# Reading a Nanobody Interface on a Lipoyl-Binding Domain, Mutation by Mutation

The target was a lipoyl-binding domain-containing protein from Chryseobacterium. Domains of this family are small and built mostly from β-strands. Both the structures and the outcomes below were predicted from modelled complexes of target and binder; nothing was measured.

The target sequence, which may be one domain of the protein: MKIEEIRIPSMMGENVKVKKWYVKNNEMVKKNSLLVEIESGDFDMEINSNYSGKLKILLQEDSYGKTNDVLCTITY

The binder was a nanobody, a single antibody domain that usually grips its target through three loops, CDR1, CDR2 and CDR3. The starting sequence: QVQLQESGGGLVQAGGSLRLSCAASGSTSPILAAGWYRQAPGKQREFVAISYGEKARYAGSVKGRFTISRDNAKNTVYLQMNSLEPEDTAVYYCNVEIDRRAYWGQGTQVTVSA

Residues are numbered sequentially along each chain. The site on the target combined two strand segments (Glu4 to Arg7 and Met45 to Asn48), a short helical turn (Ser10 and Met11) and nearby loops. It offered greasy side chains (Ile6, Pro9, Met11, Phe43, Met45, Ile47) among acidic ones (Glu4, Glu5, Asp42, Asp44, Glu46), with Arg7 as a basic exception.

In the starting model, binder Ile50 and Tyr52 in CDR2 covered the greasy patch, while Lys55 and Arg57 formed salt bridges with target Glu46 and Asp44. In CDR3, Glu97 hydrogen-bonded to Ser10, and the backbone of Arg100 to Asn68.

Each variant below was compared with the parent sequence, meaning the best design so far. A variant predicted to be better became the new parent; otherwise the parent stood.

## Isoleucine 50 to alanine, tyrosine 52 to isoleucine

Assuming the binder acquired both CDR2 mutations, the complex was predicted to be far less stable than the parent's. In the parent, Ile50 lay against target Met11, Phe43 and Met45, and Tyr52 against Pro9 and Met45. The variant's model was too uncertain to show what replaced those contacts. Alanine is much smaller than isoleucine, so lost greasy contact was a plausible cause, though the two mutations could not be separated.

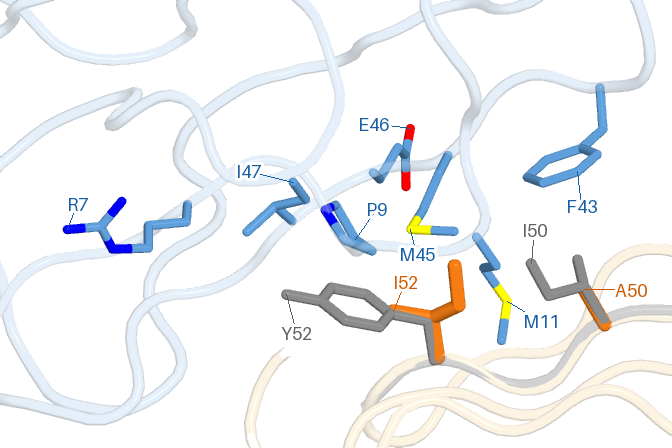
Isoleucine 50 to alanine and tyrosine 52 to isoleucine, laid onto the parent's pose: old side chains gray, new ones orange, and target residues, including Met11, Phe43 and Met45, blue. Dashes in these pictures mark polar contacts in a single prediction; the text follows the consensus of the predictions, so the two can differ.

## Isoleucine 50 to threonine, tyrosine 52 to glutamine, arginine 101 to phenylalanine

The binder with these three mutations was predicted to underperform the parent sequence by a wide margin. The first two changed the same greasy CDR2 contacts; Arg101, in CDR3, had only grazed target Ser10. No reliable arrangement emerged for the new side chains. Threonine and glutamine are more polar than the residues they replaced, which probably suited Met11, Phe43 and Met45 poorly, but phenylalanine 101 may have contributed.

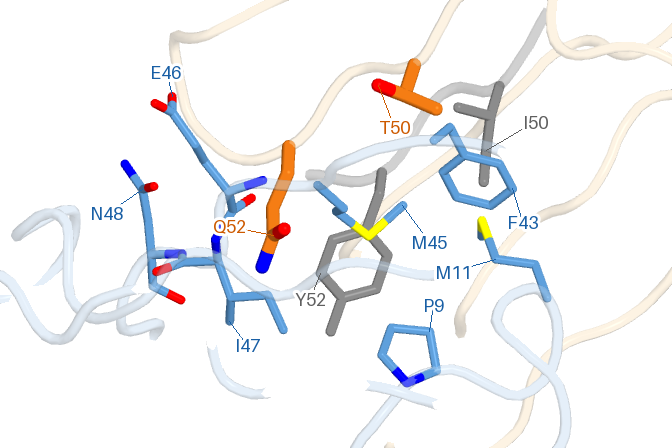
Isoleucine 50 to threonine and tyrosine 52 to glutamine, near target Pro9, Met11, Phe43 and Met45.

## Glutamate 97 to aspartate, alanine 102 to serine

Judged against the parent sequence, this pair of CDR3 mutations was predicted to confer much improved binding to the target, and the variant became the new parent. Asp97 kept both of Glu97's hydrogen bonds to target Ser10, one to its backbone and one to its side chain, but no longer touched Pro9. At 102, a backbone hydrogen bond to Ser10 gave way to one from the serine's side chain. Framework Tyr37, itself unchanged, gained contact with Met11 and a hydrogen bond to Asp42. The shorter acid may have let the binder settle closer, though the mutations were never tested apart.

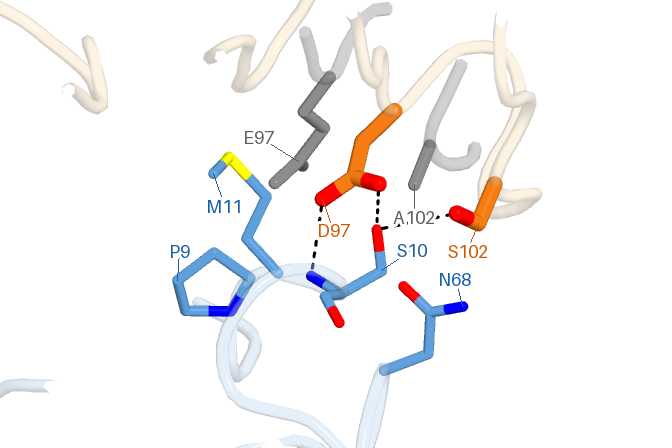
Glutamate 97 to aspartate and alanine 102 to serine, near target Pro9, Ser10, Met11 and Asn68.

## Lysine 55 to arginine, aspartate 97 to serine

Assuming the binder acquired these mutations in CDR2 and CDR3, the complex was predicted to be far less stable than before. Lys55 had paired with target Glu46 and rested on Asn48; Asp97 had held Ser10 through two hydrogen bonds. The variant's pose could not be trusted, so its own contacts stayed unknown. Arginine keeps lysine's positive charge, whereas serine removes aspartate's negative one, so suspicion fell more on position 97.

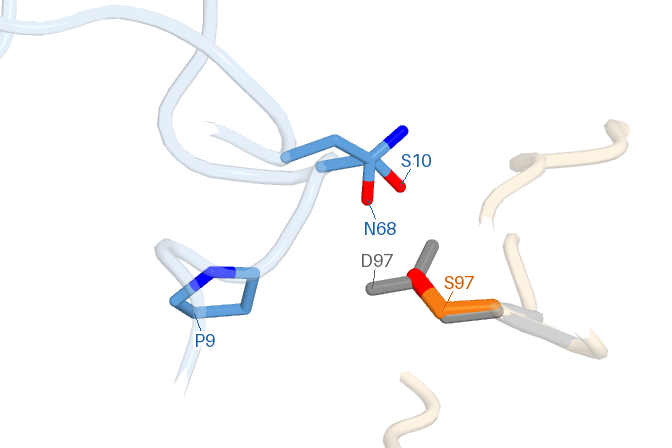
Aspartate 97 to serine, laid onto the parent's pose near target Pro9, Ser10 and Asn68.

## Glycine 53 to aspartate, serine 102 to alanine

The binder with these two mutations was predicted to fall far behind the parent sequence. In CDR2, Gly53 had only brushed target Asn50, and Asp53 did little more, grazing Asn48 and Asn50. In CDR3, Ala102 still lay against Ser10 but lost the hydrogen bond, since its side chain cannot form one. Tyr37 also lost its contacts with Met11 and Asp42. The lost polar contact at 102 may explain part of the drop; the share due to Asp53 was unclear.

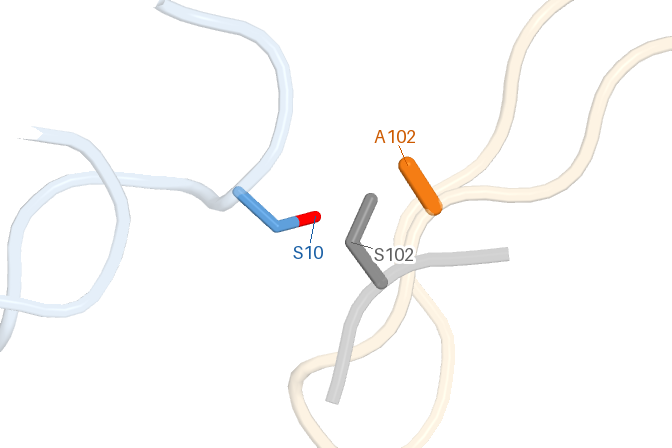
Serine 102 to alanine, beside target Ser10.

## Isoleucine 50 to valine, aspartate 97 to threonine

Judged against the parent sequence, this pair was predicted to confer greatly diminished binding to the target. Ile50 had filled a greasy area formed by target Pro9, Met11, Phe43 and Met45, while Asp97 had gripped Ser10. The model gave no dependable view of either replacement. Threonine, like serine before it, lacks aspartate's charge, which may have mattered at 97; valine's slightly smaller side chain could also have cost something.

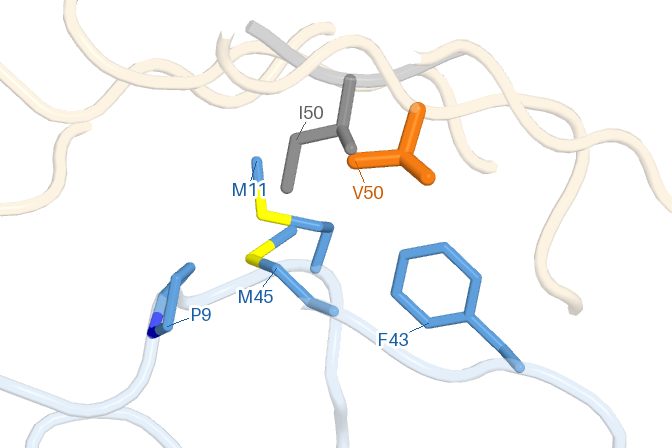
Isoleucine 50 to valine, near target Pro9, Met11, Phe43 and Met45.

## Isoleucine 50 to valine, arginine 100 to leucine

Assuming the binder acquired these mutations, the complex was predicted to be far less stable than the parent's. Valine 50 appeared again, now beside a change in CDR3. Arg100 had formed a salt bridge with target Glu5 while lying against Arg7, a like charge. The new contacts could not be resolved. Leucine cannot form a salt bridge, a likely handicap beside Glu5, but valine 50 remained a second suspect.

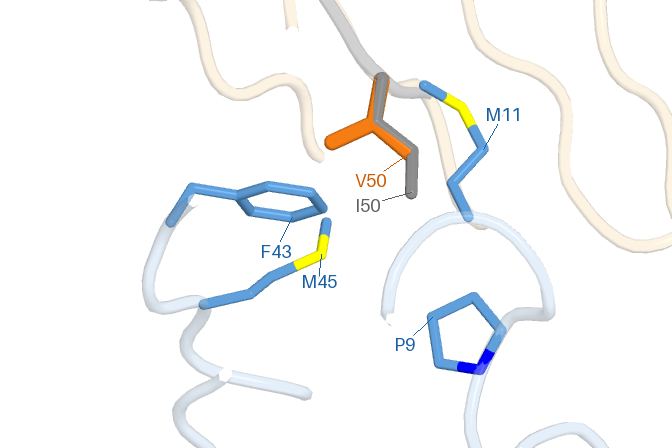
Isoleucine 50 to valine, laid onto the parent's pose near target Pro9, Met11, Phe43 and Met45.

## Lysine 55 to arginine, arginine 57 to histidine

The binder with these two CDR2 mutations was predicted to outbind the parent sequence, by a plain margin, and replaced it. Arg55 kept lysine's salt bridge with target Glu46 and added a hydrogen bond to Asn48. His57 gave up arginine's salt bridge with Asp44, but lay against Met45 and Glu46 and hydrogen-bonded to the backbone of Glu46. Arginine's greater capacity for hydrogen bonding may have helped at 55; the contribution of each mutation stayed unknown.

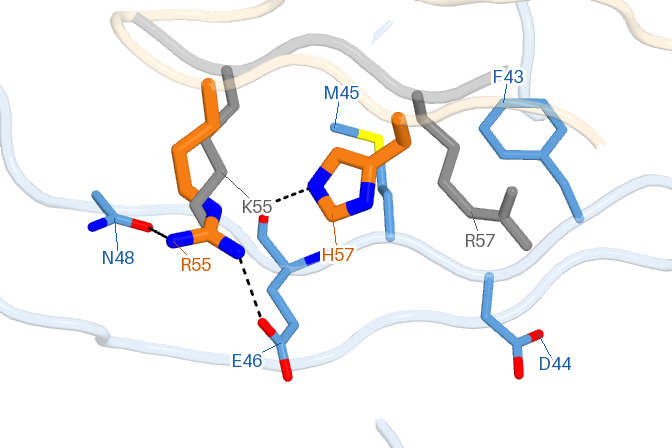
Lysine 55 to arginine and arginine 57 to histidine, near target Asp44, Met45, Glu46 and Asn48.

## Alanine 34 to tyrosine, tyrosine 52 to threonine, arginine 55 to leucine

Judged against the parent sequence, these three mutations were predicted to confer far weaker binding to the target. Ala34, in CDR1, had merely skimmed Met11. Tyr52 had covered Pro9, Met45 and Ile47 and hydrogen-bonded to the backbone of Arg7, and Arg55 had engaged Glu46 and Asn48. The modelled pose was unreliable. Threonine is far smaller than tyrosine and leucine carries no charge, so both CDR2 changes probably hurt, with tyrosine 34 an untested third factor.

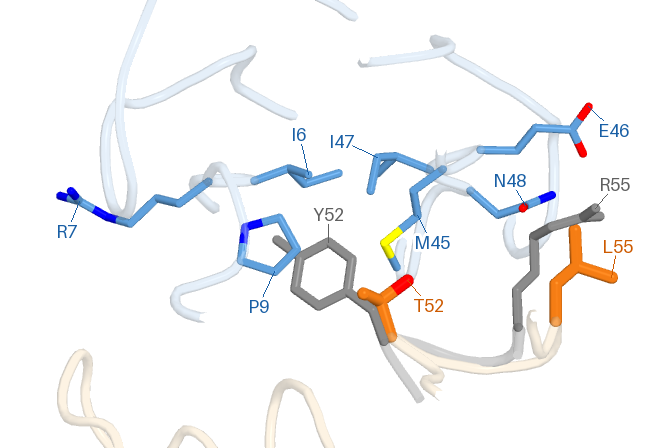
Tyrosine 52 to threonine and arginine 55 to leucine, near target Arg7, Pro9, Met45, Glu46 and Asn48.

## Glycine 35 to tyrosine, glutamate 54 to threonine, histidine 57 to arginine

Assuming the binder acquired all three mutations, the complex was predicted to be far less stable than before. Gly35 and Glu54 had made only passing contact with the target, while His57 had lain against Met45 and Glu46. The new arrangement could not be read with confidence. Since arginine 57 had been tolerated in earlier parents, the large tyrosine in place of glycine looked the likelier problem, though this was not isolated.

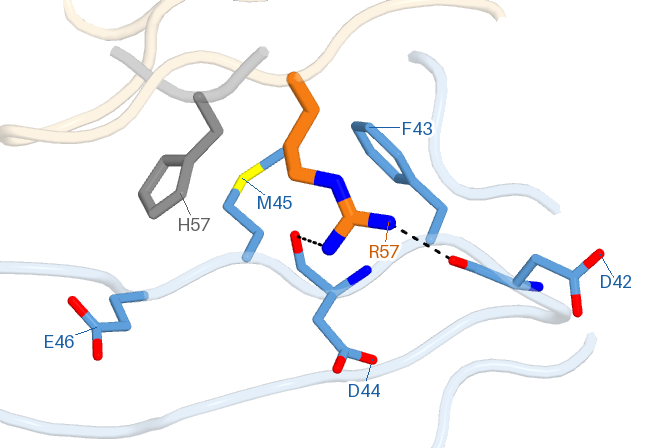
Histidine 57 to arginine, near target Asp42, Asp44, Met45 and Glu46.

## Leucine 32 to threonine, glycine 53 to arginine, arginine 101 to lysine

The binder with these three mutations was predicted to outperform the parent sequence, again by a plain margin, and it became the new parent. Positions 32 and 101 had no steady target contact before or after. Arg53, by contrast, formed a salt bridge with target Glu4, lay against Ile6 and hydrogen-bonded to the backbone of Asn48. Arg55 shifted, exchanging its contacts with Glu46 and its hydrogen bond to Asn48 for a hydrogen bond to Asn32. A positive charge near Glu4 was the most visible likely gain, without ruling out help from the other two.

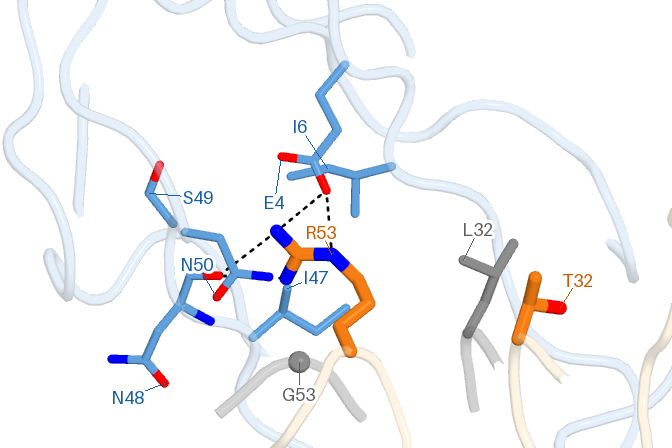
Glycine 53 to arginine and leucine 32 to threonine, near target Glu4, Ile6, Asn48 and Asn50.

## Alanine 33 to methionine, arginine 55 to lysine

Judged against the parent sequence, this pair was predicted to confer greatly diminished binding to the target. In CDR1, Met33 actually gained contact with Pro9 and Met11, and Lys55 hydrogen-bonded to Asn48 instead of Asn32. Elsewhere, framework Arg45 lost its salt bridge with Asp42, Ile50 its contact with Pro9, and Asn95 its hydrogen bond to Ser10. The bulkier methionine may have pushed neighbors out of place, despite its own added contact.

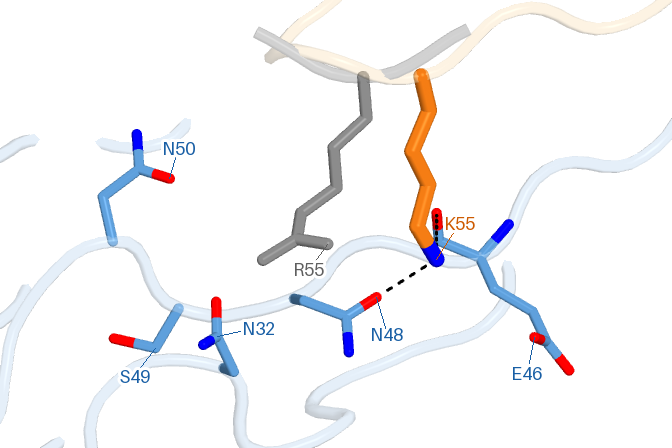
Arginine 55 to lysine, near target Asn32, Glu46, Asn48 and Asn50.

## Glycine 35 to lysine, arginine 100 to asparagine

Assuming the binder acquired these mutations, the complex was predicted to be far less stable than the parent's. Gly35 had barely met Met11; Arg100 had paired with Glu5 and lain against Arg7 and Asn68. No trustworthy pose showed the replacements. Asparagine is uncharged and cannot restore the salt bridge with Glu5, a probable loss, while lysine 35 added an unresolved change of size and charge.

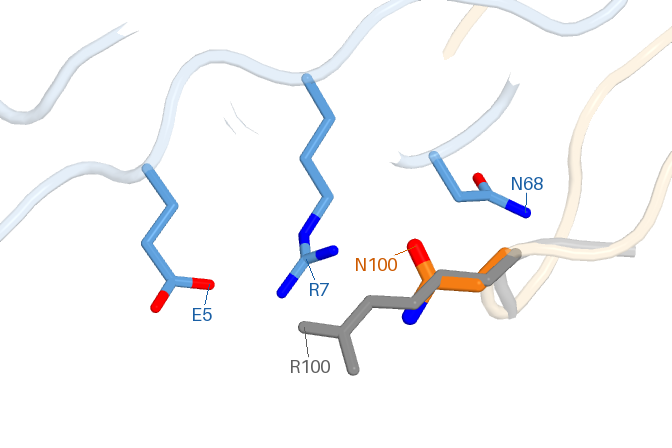
Arginine 100 to asparagine, laid onto the parent's pose near target Glu5, Arg7 and Asn68.

## Arginine 53 to glycine, arginine 55 to lysine, histidine 57 to tyrosine

The binder with these three CDR2 mutations was predicted to underperform the parent sequence, by a plain rather than a large margin. Gly53 lost the contacts with Glu4, Ile6 and the Asn48 backbone, and Lys55 lost the hydrogen bond to Asn32. Tyr57 kept contact with Met45 and added Glu46, including a hydrogen bond to its backbone. The missing charge at 53 was a likely cost, which the tyrosine's extra contacts evidently did not repay.

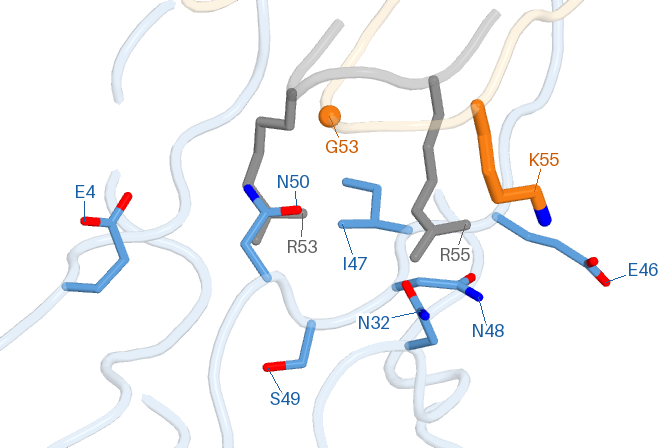
Arginine 55 to lysine and arginine 53 to glycine, near target Glu4, Asn32, Ile47 and Asn48.

## Alanine 33 to methionine, arginine 53 to glycine, arginine 100 to asparagine

Judged against the parent sequence, these three mutations were predicted to confer far poorer binding to the target. The pose was too doubtful to give new contacts. Two arginines that had paired with acids, Arg53 with Glu4 and Arg100 with Glu5, were gone together, and losing both charges probably weighed on the result. Methionine 33 may have added to it.

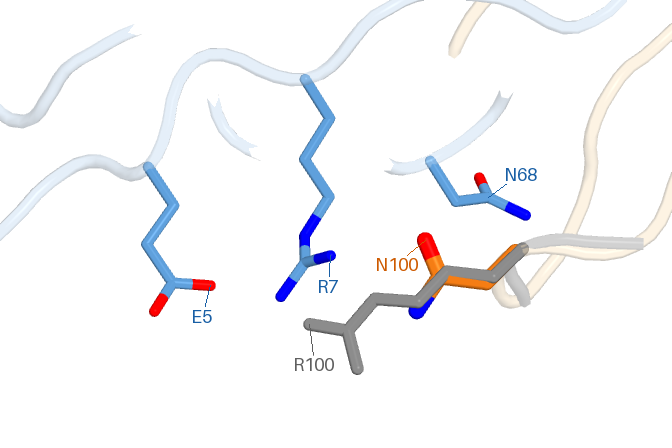
Arginine 100 to asparagine, laid onto the parent's pose near target Glu5, Arg7 and Asn68.

## Arginine 55 to lysine, histidine 57 to tyrosine, aspartate 97 to glutamate

Assuming the binder acquired these mutations, the complex was predicted to be far less stable than before. Locally, little seemed lost: Glu97 kept both hydrogen bonds to Ser10, while Lys55 and Tyr57 each hydrogen-bonded to the backbone of Glu46. Yet Tyr37 lost its contacts with Met11 and Asp42. Glutamate's extra length may have disturbed the fit there, but the contacts alone did not account for so large a drop.

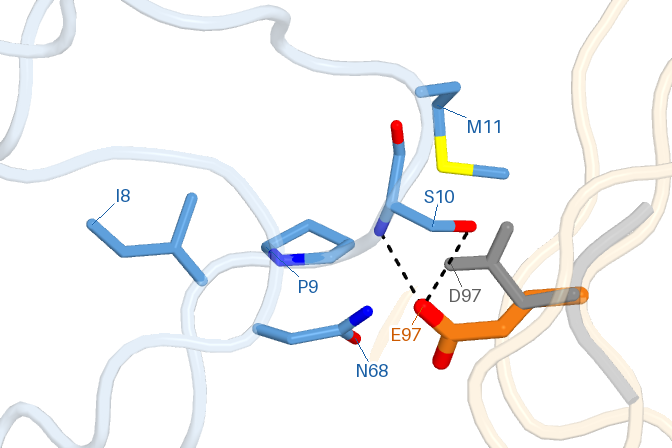
Aspartate 97 to glutamate, near target Pro9, Ser10, Met11 and Asn68.

## The best design

The best design overall was the variant that introduced threonine 32, arginine 53 and lysine 101. It also carried arginine 55, histidine 57, aspartate 97 and serine 102 from earlier parents, and was predicted to bind far better than the starting sequence. Its full sequence: QVQLQESGGGLVQAGGSLRLSCAASGSTSPITAAGWYRQAPGKQREFVAISYRERAHYAGSVKGRFTISRDNAKNTVYLQMNSLEPEDTAVYYCNVDIDRKSYWGQGTQVTVSA

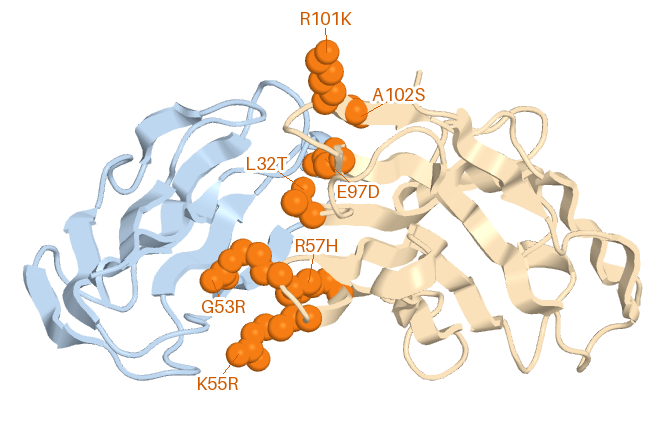
The whole final complex, with the target pale blue, the binder pale orange, and the side chains that differ from the start shown as orange spheres.

## What this target wants from a binder

The predictions favored a greasy center with charged and polar contacts around it. At the center, they favored isoleucine at 50 and tyrosine at 52, facing target Pro9, Met11, Phe43 and Met45. Every replacement tried at either position belonged to a variant predicted to be far worse, though always alongside other mutations.

Around the center, they favored arginine at 53 and 100, near Glu4 and Glu5, and arginine at 55, near Asn32, Glu46 and Asn48. Histidine at 57 arrived with a gain, but its own share was never isolated. In CDR3, they favored the short acid aspartate at 97 and serine at 102, both facing Ser10. Serine, threonine and glutamate at 97 all appeared in variants that fell far behind.

The predictions argued against shrinking or adding polarity at 50, removing the charge at 100, and placing larger side chains at 33, 34 or 35, with the caveat that none of these was tested alone. They also showed that added contact was not enough: methionine 33 and tyrosine 57 both gained contacts in variants that lost ground. Framework Tyr37 deserved watching too, because its contacts with Met11 and Asp42 appeared with one large predicted gain and vanished in two large predicted losses.